A binder for this site on an XRE family transcriptional regulator from Pantoea has to solve a mixed chemical problem. The largely helical surface sets aromatic and aliphatic side chains close to acidic and basic ones, so covering the nonpolar parts risks taking water from polar groups that then need new partners.

Target sequence: MDEHESVGRFLASLLAEYDMSVDKFCRRSGLREHEVRLILRDVMTVTPALAEKLGRVLYSPGFWLVRQAMSELRKLSHDS

Starting antibody Fv: VH: QVQLQQSGAELVRPGTSVKVSCKASGYTFTDYFIQWIKQRPGQGLEWIGVIHPGFGFVDYNANFKGKATLTADKSSSIVYMQLSSLTSDDSAVYFCARKGGDGVIAFGYWGQGTTLTVSS VL: DVVMTQTPLSLPVSLGDQASISCSSSQSLLDEDGDNNLHWYLQKPGQSPKLLIYKASNRYSGVPDRFSGSGSGTYFTLKISRVEAEDLGVYFCSQRGFFPVTFGGGTKLEIK

In silico complex, binder last:
């Protein structure tokens, strides 16, 4: 699977681009550290509730829901 | 070494479009955002937009929506910026840029610039 | 957008002088980590901008130690302890703590 199909890797690239630590991102978003780390590892699906918190800091909730949906569609295409 | 090499100067007529390029080397092209910045003669710098070639992500300054279009060719490691409906206000030097590395949010790598002259 | 204001617009100097350039922002650039998201660039004639200082006070790789940055919040200063010919050009401050990134209007460092 192409690493650029990953929501977690995209989040990681944004945090790196803006020099935003996980701790700083947690404080600004209201996410707990373990939630962020599970998203970064592509273990936790970005639900509407998580997207709302991601969108407080980076883009919008809708943006994150779309990226999650596209990632899931690509996984189904490759796994099938 | 990280290098951003831009296409040469352009002299174009109003109402046309132009496509300028920025070729990246010395790093993994698909891992970094590339920024575009405009500088009019004797003026400051204005951020145009950003592209992440790996994720296919683009975003624009509101002032350049509908004016600038960013694309990338992963196989050649080139980012393109197309400027449409050119007017004399588009005459400027255009730079591509990238963040300076781990912990350096500022733009540490710049292309040499592409001068665009829009002349009737 | 965050407005960045530089003073002076032009700074004539003799080689060997100390130079001081100021930059102010319409909003505080101090973040939750104690970092000031203010950066300094030098653009020599006919060249692209080059990064000098990031996060107010950190010298970028290869930048001589005669360049120093200071300040916090809304007011920042770039100092050159002994100006050399290679330091001449236009200095820009920039913020990247708020979208979109914005730049000051520039300060031209030139020979008297």
């Amino acid at each position: 699977m192409d690493e650029h199909e990953s929501v977690g890797r995209f989040l990681a690239s944004l945090l790196a681009e803006y020099d935003m630590s996980v701790d700083k991102f947690c404080r600004r978003s209201g996410l707990r550290e373990h939630e962020v780390r599970l998203i970064l590892r592509d273990v936790m699906t970005v639900t509407p509730a998580l997207a709302e918190k991601l969108g407080r800091v980076l883009y919008s909730p809708g943006f994150w829901l779309v990226r999650q949906a596209m990632s899931e569609l690509r996984k189904l295409s490759h796994d099938s | 070494q990280v290098q951003l090499q831009q296409s040469g100067a352009e002299l174009v007529r109003p109402g046309t479009s132009v496509k300028v390029s920025c070729k990246a080397s010395g790093y993994t092209f698909t891992d970094y955002f590339i920024q575009w910045i405009k500088q009019r003669p004797g003026q400051g710098l204005e951020w145009i937009g950003v592209i992440h070639p790996g994720f296919g992500f683009v975003d624009y300054n509101a002032n350049f929506k509908g004016k600038a279009t960013l694309t990338a060719d992963k196989s050649s490691s080139i980012v393109y910026m197309q400027l449409s409906s050119l007017t004399s206000d588009d005459s400027a030097v255009y730079f591509c840029a990238r963040k300076g590395g781990d912990g350096v949010i500022a733009f540490g790598y710049w292309g040499q610039g592409t001068t665009l002259t829009v002349s009737s | 957008d965050v407005v960045m204001t530089q003073t002076p617009l032009s700074l004539p100097v003799s080689l060997g002088d100390q130079a001081s350039i100021s930059c102010s922002s319409s909003q505080s650039l101090l973040d939750e980590d104690g970092d000031n998201n203010l950066h300094w660039y030098l653009q020599k004639p006919g060249q692209s901008p080059k990064l000098l200082i990031y996060k107010a006070s950190n010298r970028y790789s290869g930048v001589p130690d005669r360049f120093s940055g200071s300040g916090s919040g809304t007011y920042f200063t770039l100092k050159i302890s002994r100006v050399e010919a290679e330091d001449l050009g236009v200095y820009f401050c920039s913020q990247r703590g708020f979208f979109p990134v914005t730049f000051g209007g520039g300060t031209k460092l030139e020979i008297k």

Every structure and binding outcome discussed here is computed, and none is measured. Binder residues carry the label VH or VL, and unlabelled residues belong to the target. Numbering runs sequentially along each chain.

At the start, CDR-H2 covers F10, Y59 and F63, while CDR-H1 lies against S13, L14 and E17. The CDR3 loops meet E17 and Y18, and acidic residues in CDR-L1 face K24, R27 and R28. Each round is compared with the current lead, initially this design.

Round 1 makes the edit VH F33R in CDR-H1, which is predicted to weaken binding. The phenylalanine rests against S13, L14 and E17. Arginine keeps the latter two contacts and hydrogen-bonds to S13, but forms no salt bridge with E17, and VL E32 loses its bridge to R28. The new bonds may not repay the cost of replacing a ring with a flexible, charged chain.

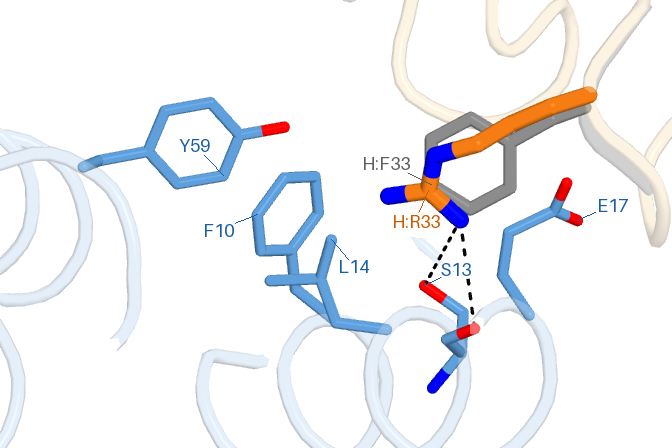
VH F33R near target S13, L14 and E17, with the old side chain gray, the new one orange and target residues blue. The close-ups each come from a single predicted structure, whose polar contacts are dashed; the text goes by what most predictions agree on, which may be fewer bonds.

In round 2, VH H52L in CDR-H2 is predicted to bind worse. Histidine only grazes H4 and S13, whereas leucine presses against F10 and S13. The added contact does not explain the loss, though a branched side chain may crowd this spot.

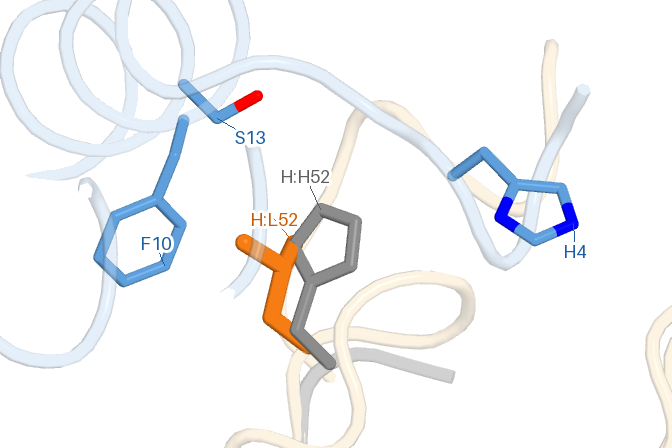
VH H52L beside target H4, F10 and S13.

Round 3 combines VH T30N, VH F57R and VL D33Y, and predicted binding is far weaker. The backbone hydrogen bond from VH position 30 to H4 disappears. VH R57 still lies against F10, Y59 and F63, but brings a charge to an aromatic patch. VL Y33 touches K24 and gives up the aspartate's salt bridge with R27. Any of these could contribute, and the starting design remains the current lead.

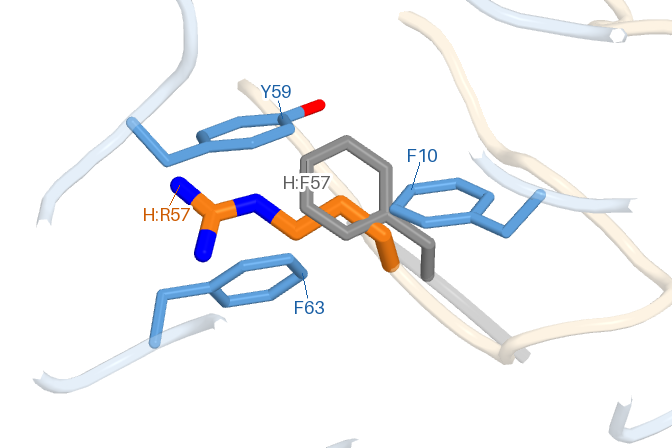
VH F57R with target F10, Y59 and F63.

With VH G54E, VL D31R and VL D33L, round 4 is predicted to bind much worse. The complex cannot be modelled reliably, so the new contacts are unknown. The edits enlarge a glycine beside H4 and remove aspartates paired with K24 and R27. Placing arginine opposite K24 plausibly adds repulsion, although no edit is tested alone.

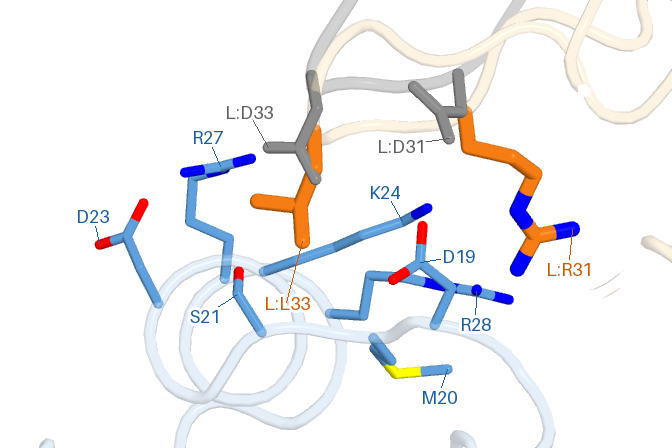
VL D31R and VL D33L, laid onto the earlier design's pose near target K24, R27 and R28.

Round 5 tries VH F33Y, and the edit is predicted to strengthen binding. Tyrosine keeps the ring against S13, L14 and E17 and adds a hydrogen bond to S13. Since arginine also bonded to S13, the advantage seems to lie in supplying a polar group while keeping aromatic packing. This variant becomes the current lead.

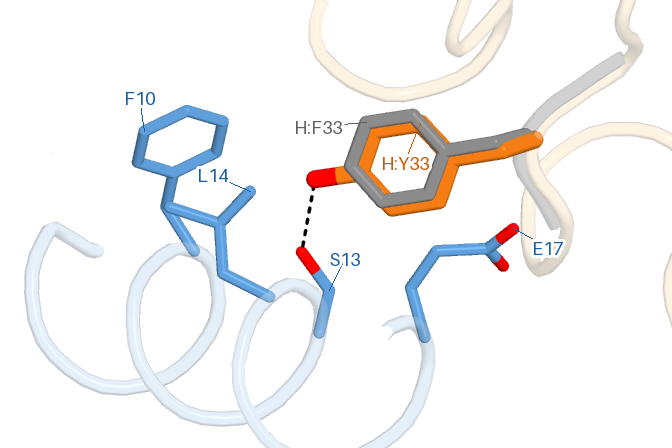
VH F33Y against target S13, L14 and E17.

VL D33Y, on its own in round 6, is predicted to bind worse. In the current lead this CDR-L1 aspartate only brushes S21 and K24. Tyrosine reaches further, lying against K24 and R27 and hydrogen-bonding to D23. A negative charge near the basic patch may be worth more than these contacts, even without a steady salt bridge.

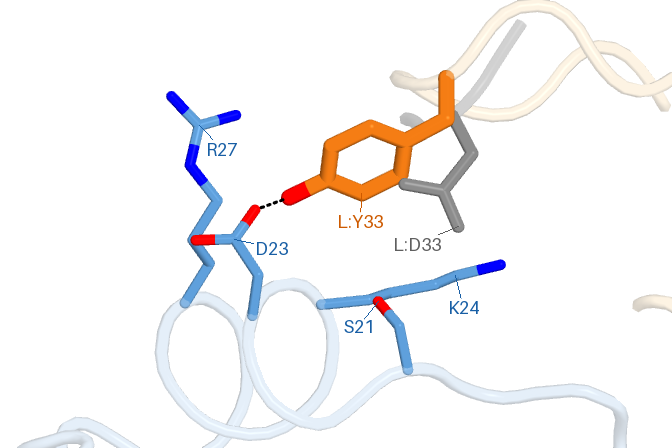
VL D33Y among target S21, D23, K24 and R27.

Round 7 brings together VH F57I, VL G97D and VL V101P, which are predicted to bind better as a set. VH I57 keeps the contacts with F10, Y59 and F63 and extends to R67, while the adjacent VH V58 gains a backbone hydrogen bond to Y59. In CDR-L3, where glycine made no lasting contact, VL D97 forms salt bridges with K24 and R28 and a backbone hydrogen bond to R28. Neither residue at VL position 101 engages the target. The new charge pairs are an attractive explanation, but this round cannot divide the credit. All three edits enter the current lead.

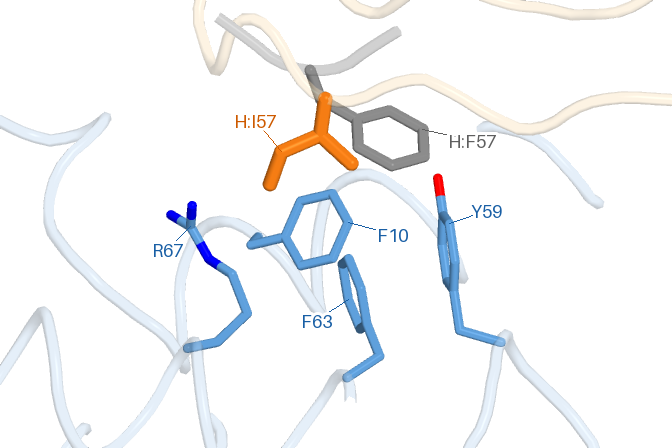
VH F57I against target F10, Y59, F63 and R67.

For round 8 the edits are VH Y33F, VH H52L and VL D97G, and the variant is predicted to bind far worse. VH position 33 loses its hold on S13, leucine again presses on F10 and S13, and glycine gives up the bonds to K24 and R28. VL D33 picks up salt bridges with K24 and R27, apparently without making up the deficit.

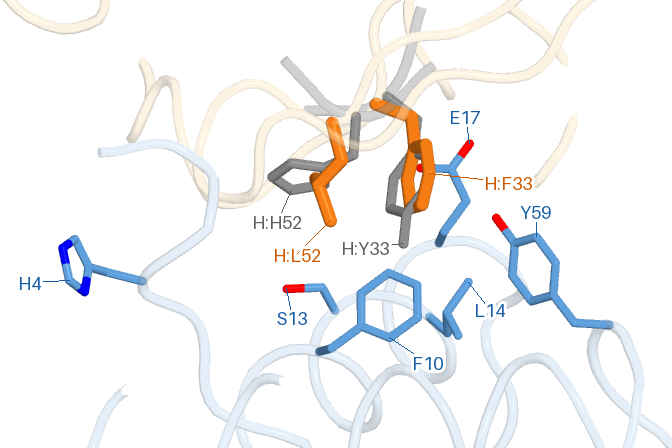
VH Y33F and VH H52L near target F10, S13, L14 and E17.

Round 9 introduces VL F99P in CDR-L3 and is predicted to weaken binding. The phenylalanine has no stable target contact, while proline touches Y18. CDR-H3 gains bonds to E17 and D19, but the hydrogen bonds from VH V58 to Y59 and from VL D33 to S21 are lost. The contacts give no clear verdict, and proline's constrained backbone may alter how the loops sit.

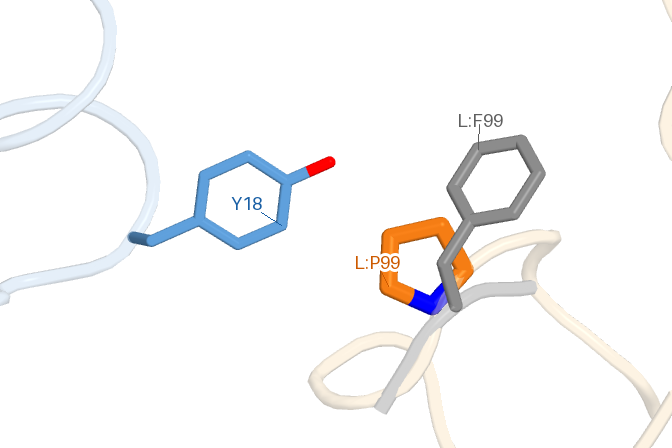
VL F99P beside target Y18.

In round 10, VH Y33F, VH H52L and VL E32D together are predicted to weaken binding greatly. Phenylalanine keeps the packing but cannot hydrogen-bond to S13, which leucine now only skims. VL E32 lies along K24, R27 and R28 and pairs with R28, whereas the shorter aspartate pairs only with R27. Reach may therefore matter, but the two VH edits have each been unfavorable in earlier comparisons and could account for the loss.

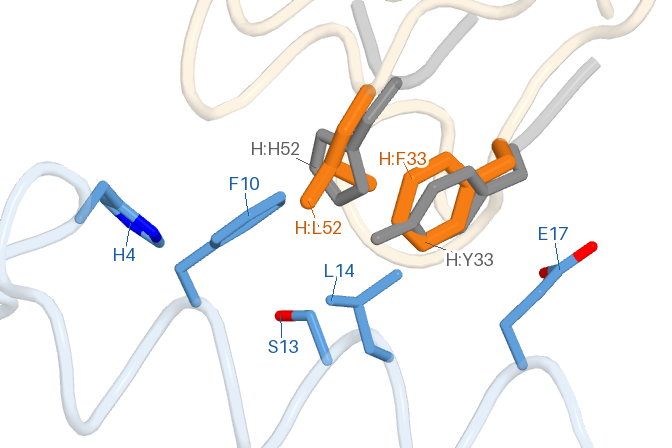
VH Y33F and VH H52L with target H4, F10, S13, L14 and E17.

Round 11 combines VH F55Y, VH I105R and VL D33N, and binding is predicted to be much worse. No trustworthy pose emerges, so only the original contacts are available to reason from. VH F55 covers H4, R9 and F10, VH I105 rests on Y18 and D19, and VL D33 hydrogen-bonds to S21. The edits add polarity at the two nonpolar positions and remove a negative charge, with no way to tell which matters.

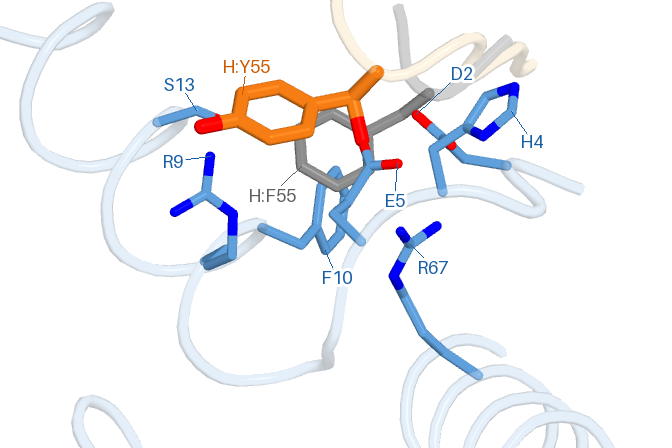
VH F55Y near target H4, R9 and F10.

Round 12 makes the edit VH Y32L in CDR-H1, which is predicted to bind worse. Neither side chain contacts the target consistently, and VH T30 even regains its backbone bond to H4. The interface does not explain this result. The tyrosine may help support the loop that presents VH Y33.

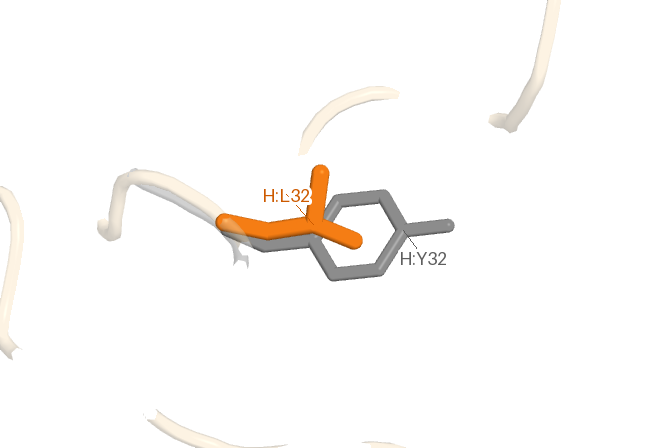
VH Y32L, with no target residue close enough to be drawn.

VH I105Y in round 13 leaves predicted binding about the same. Isoleucine touches Y18 and D19, while tyrosine touches only D19, and VL K55 also comes to rest against that aspartate. This CDR-H3 position seems to tolerate a ring without benefiting from it, and the current lead keeps isoleucine.

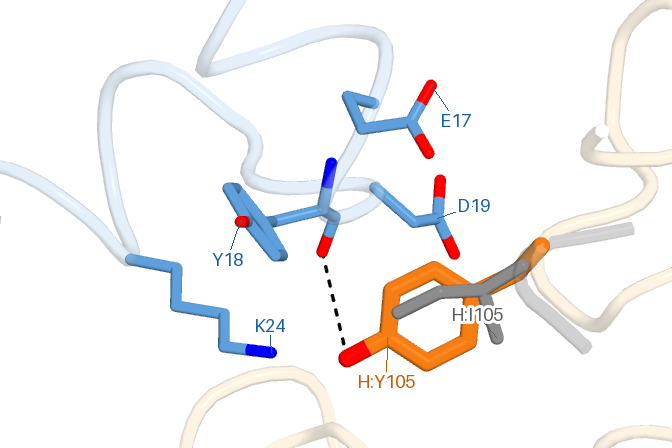
VH I105Y near target Y18 and D19.

In round 14, VH H52A is predicted to strengthen binding. Alanine makes only glancing contact with F10, much as histidine did with H4 and S13, and the gains appear nearby. VH Y33 adds hydrogen bonds to the L14 backbone and, through its own backbone, to E17, while the VH G54 backbone bonds to H4. VL K55 loses its salt bridge with D19. Taken with the leucine result, this suggests that a small residue lets its neighbors settle against the target. The edit joins the current lead.

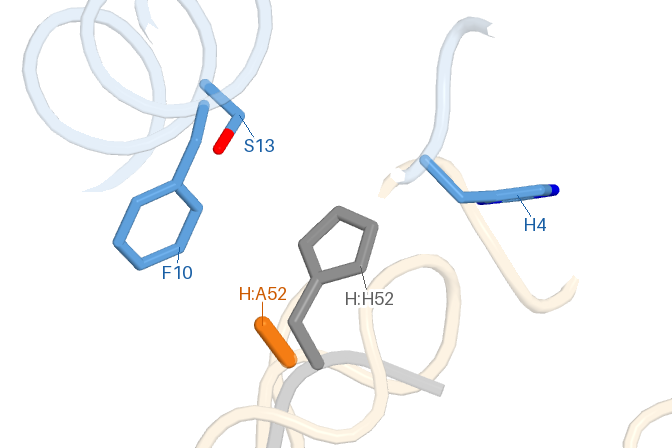
VH H52A beside target H4, F10 and S13.

Round 15 applies VL D97G alone and is predicted to weaken binding. The salt bridges to K24 and R28 and the backbone bond to R28 vanish, and VL D31 and VL E32 lose some packing. VL D33 again pairs with K24 and R27 but seems an inadequate substitute. This isolates a contribution from VL D97, while leaving the separate value of its round 7 companions unknown.

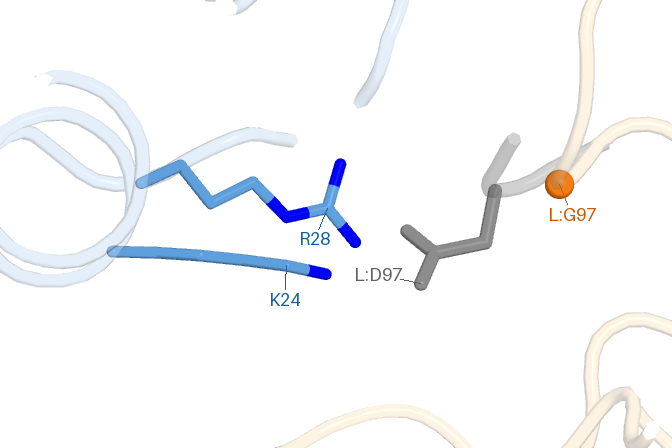
VL D97G facing target K24 and R28.

The best design overall comes from round 14 and carries VH F33Y, VH H52A, VH F57I, VL G97D and VL V101P. It is predicted to bind far better than the start, with a confidently modelled interface.

Final sequence: VH: QVQLQQSGAELVRPGTSVKVSCKASGYTFTDYYIQWIKQRPGQGLEWIGVIAPGFGIVDYNANFKGKATLTADKSSSIVYMQLSSLTSDDSAVYFCARKGGDGVIAFGYWGQGTTLTVSS VL: DVVMTQTPLSLPVSLGDQASISCSSSQSLLDEDGDNNLHWYLQKPGQSPKLLIYKASNRYSGVPDRFSGSGSGTYFTLKISRVEAEDLGVYFCSQRDFFPPTFGGGTKLEIK

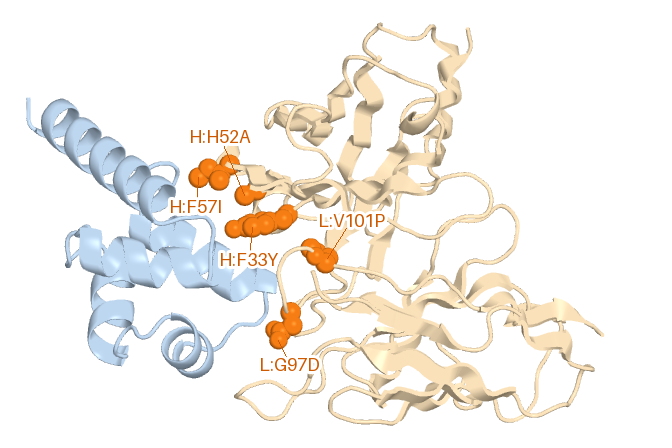
The final complex, with the target pale blue, the binder pale orange and side chains that differ from the start as orange spheres.

For this target, the predictions favor a hydrogen-bonding aromatic at VH position 33, where tyrosine covers L14 and bonds to S13, together with a small residue at VH position 52. Nonpolar VH F55 and VH I57 cover the patch around F10, although neither is tested alone. In the middle of the site, VH Q35 and VL R96 satisfy E17, while VH K99 and the CDR-H3 backbone hold D19. The basic patch at K24, R27 and R28 favors acidic partners, most clearly VL D97, with VL D31 and VL E32 alongside.

The predictions argue against arginine at VH position 33, leucine at VH position 52, and trading the aspartates at VL positions 33 and 97 for tyrosine and glycine, respectively. They also favor keeping VH Y32 and VL F99, whose replacement weakens modelled binding even though neither steadily touches the target.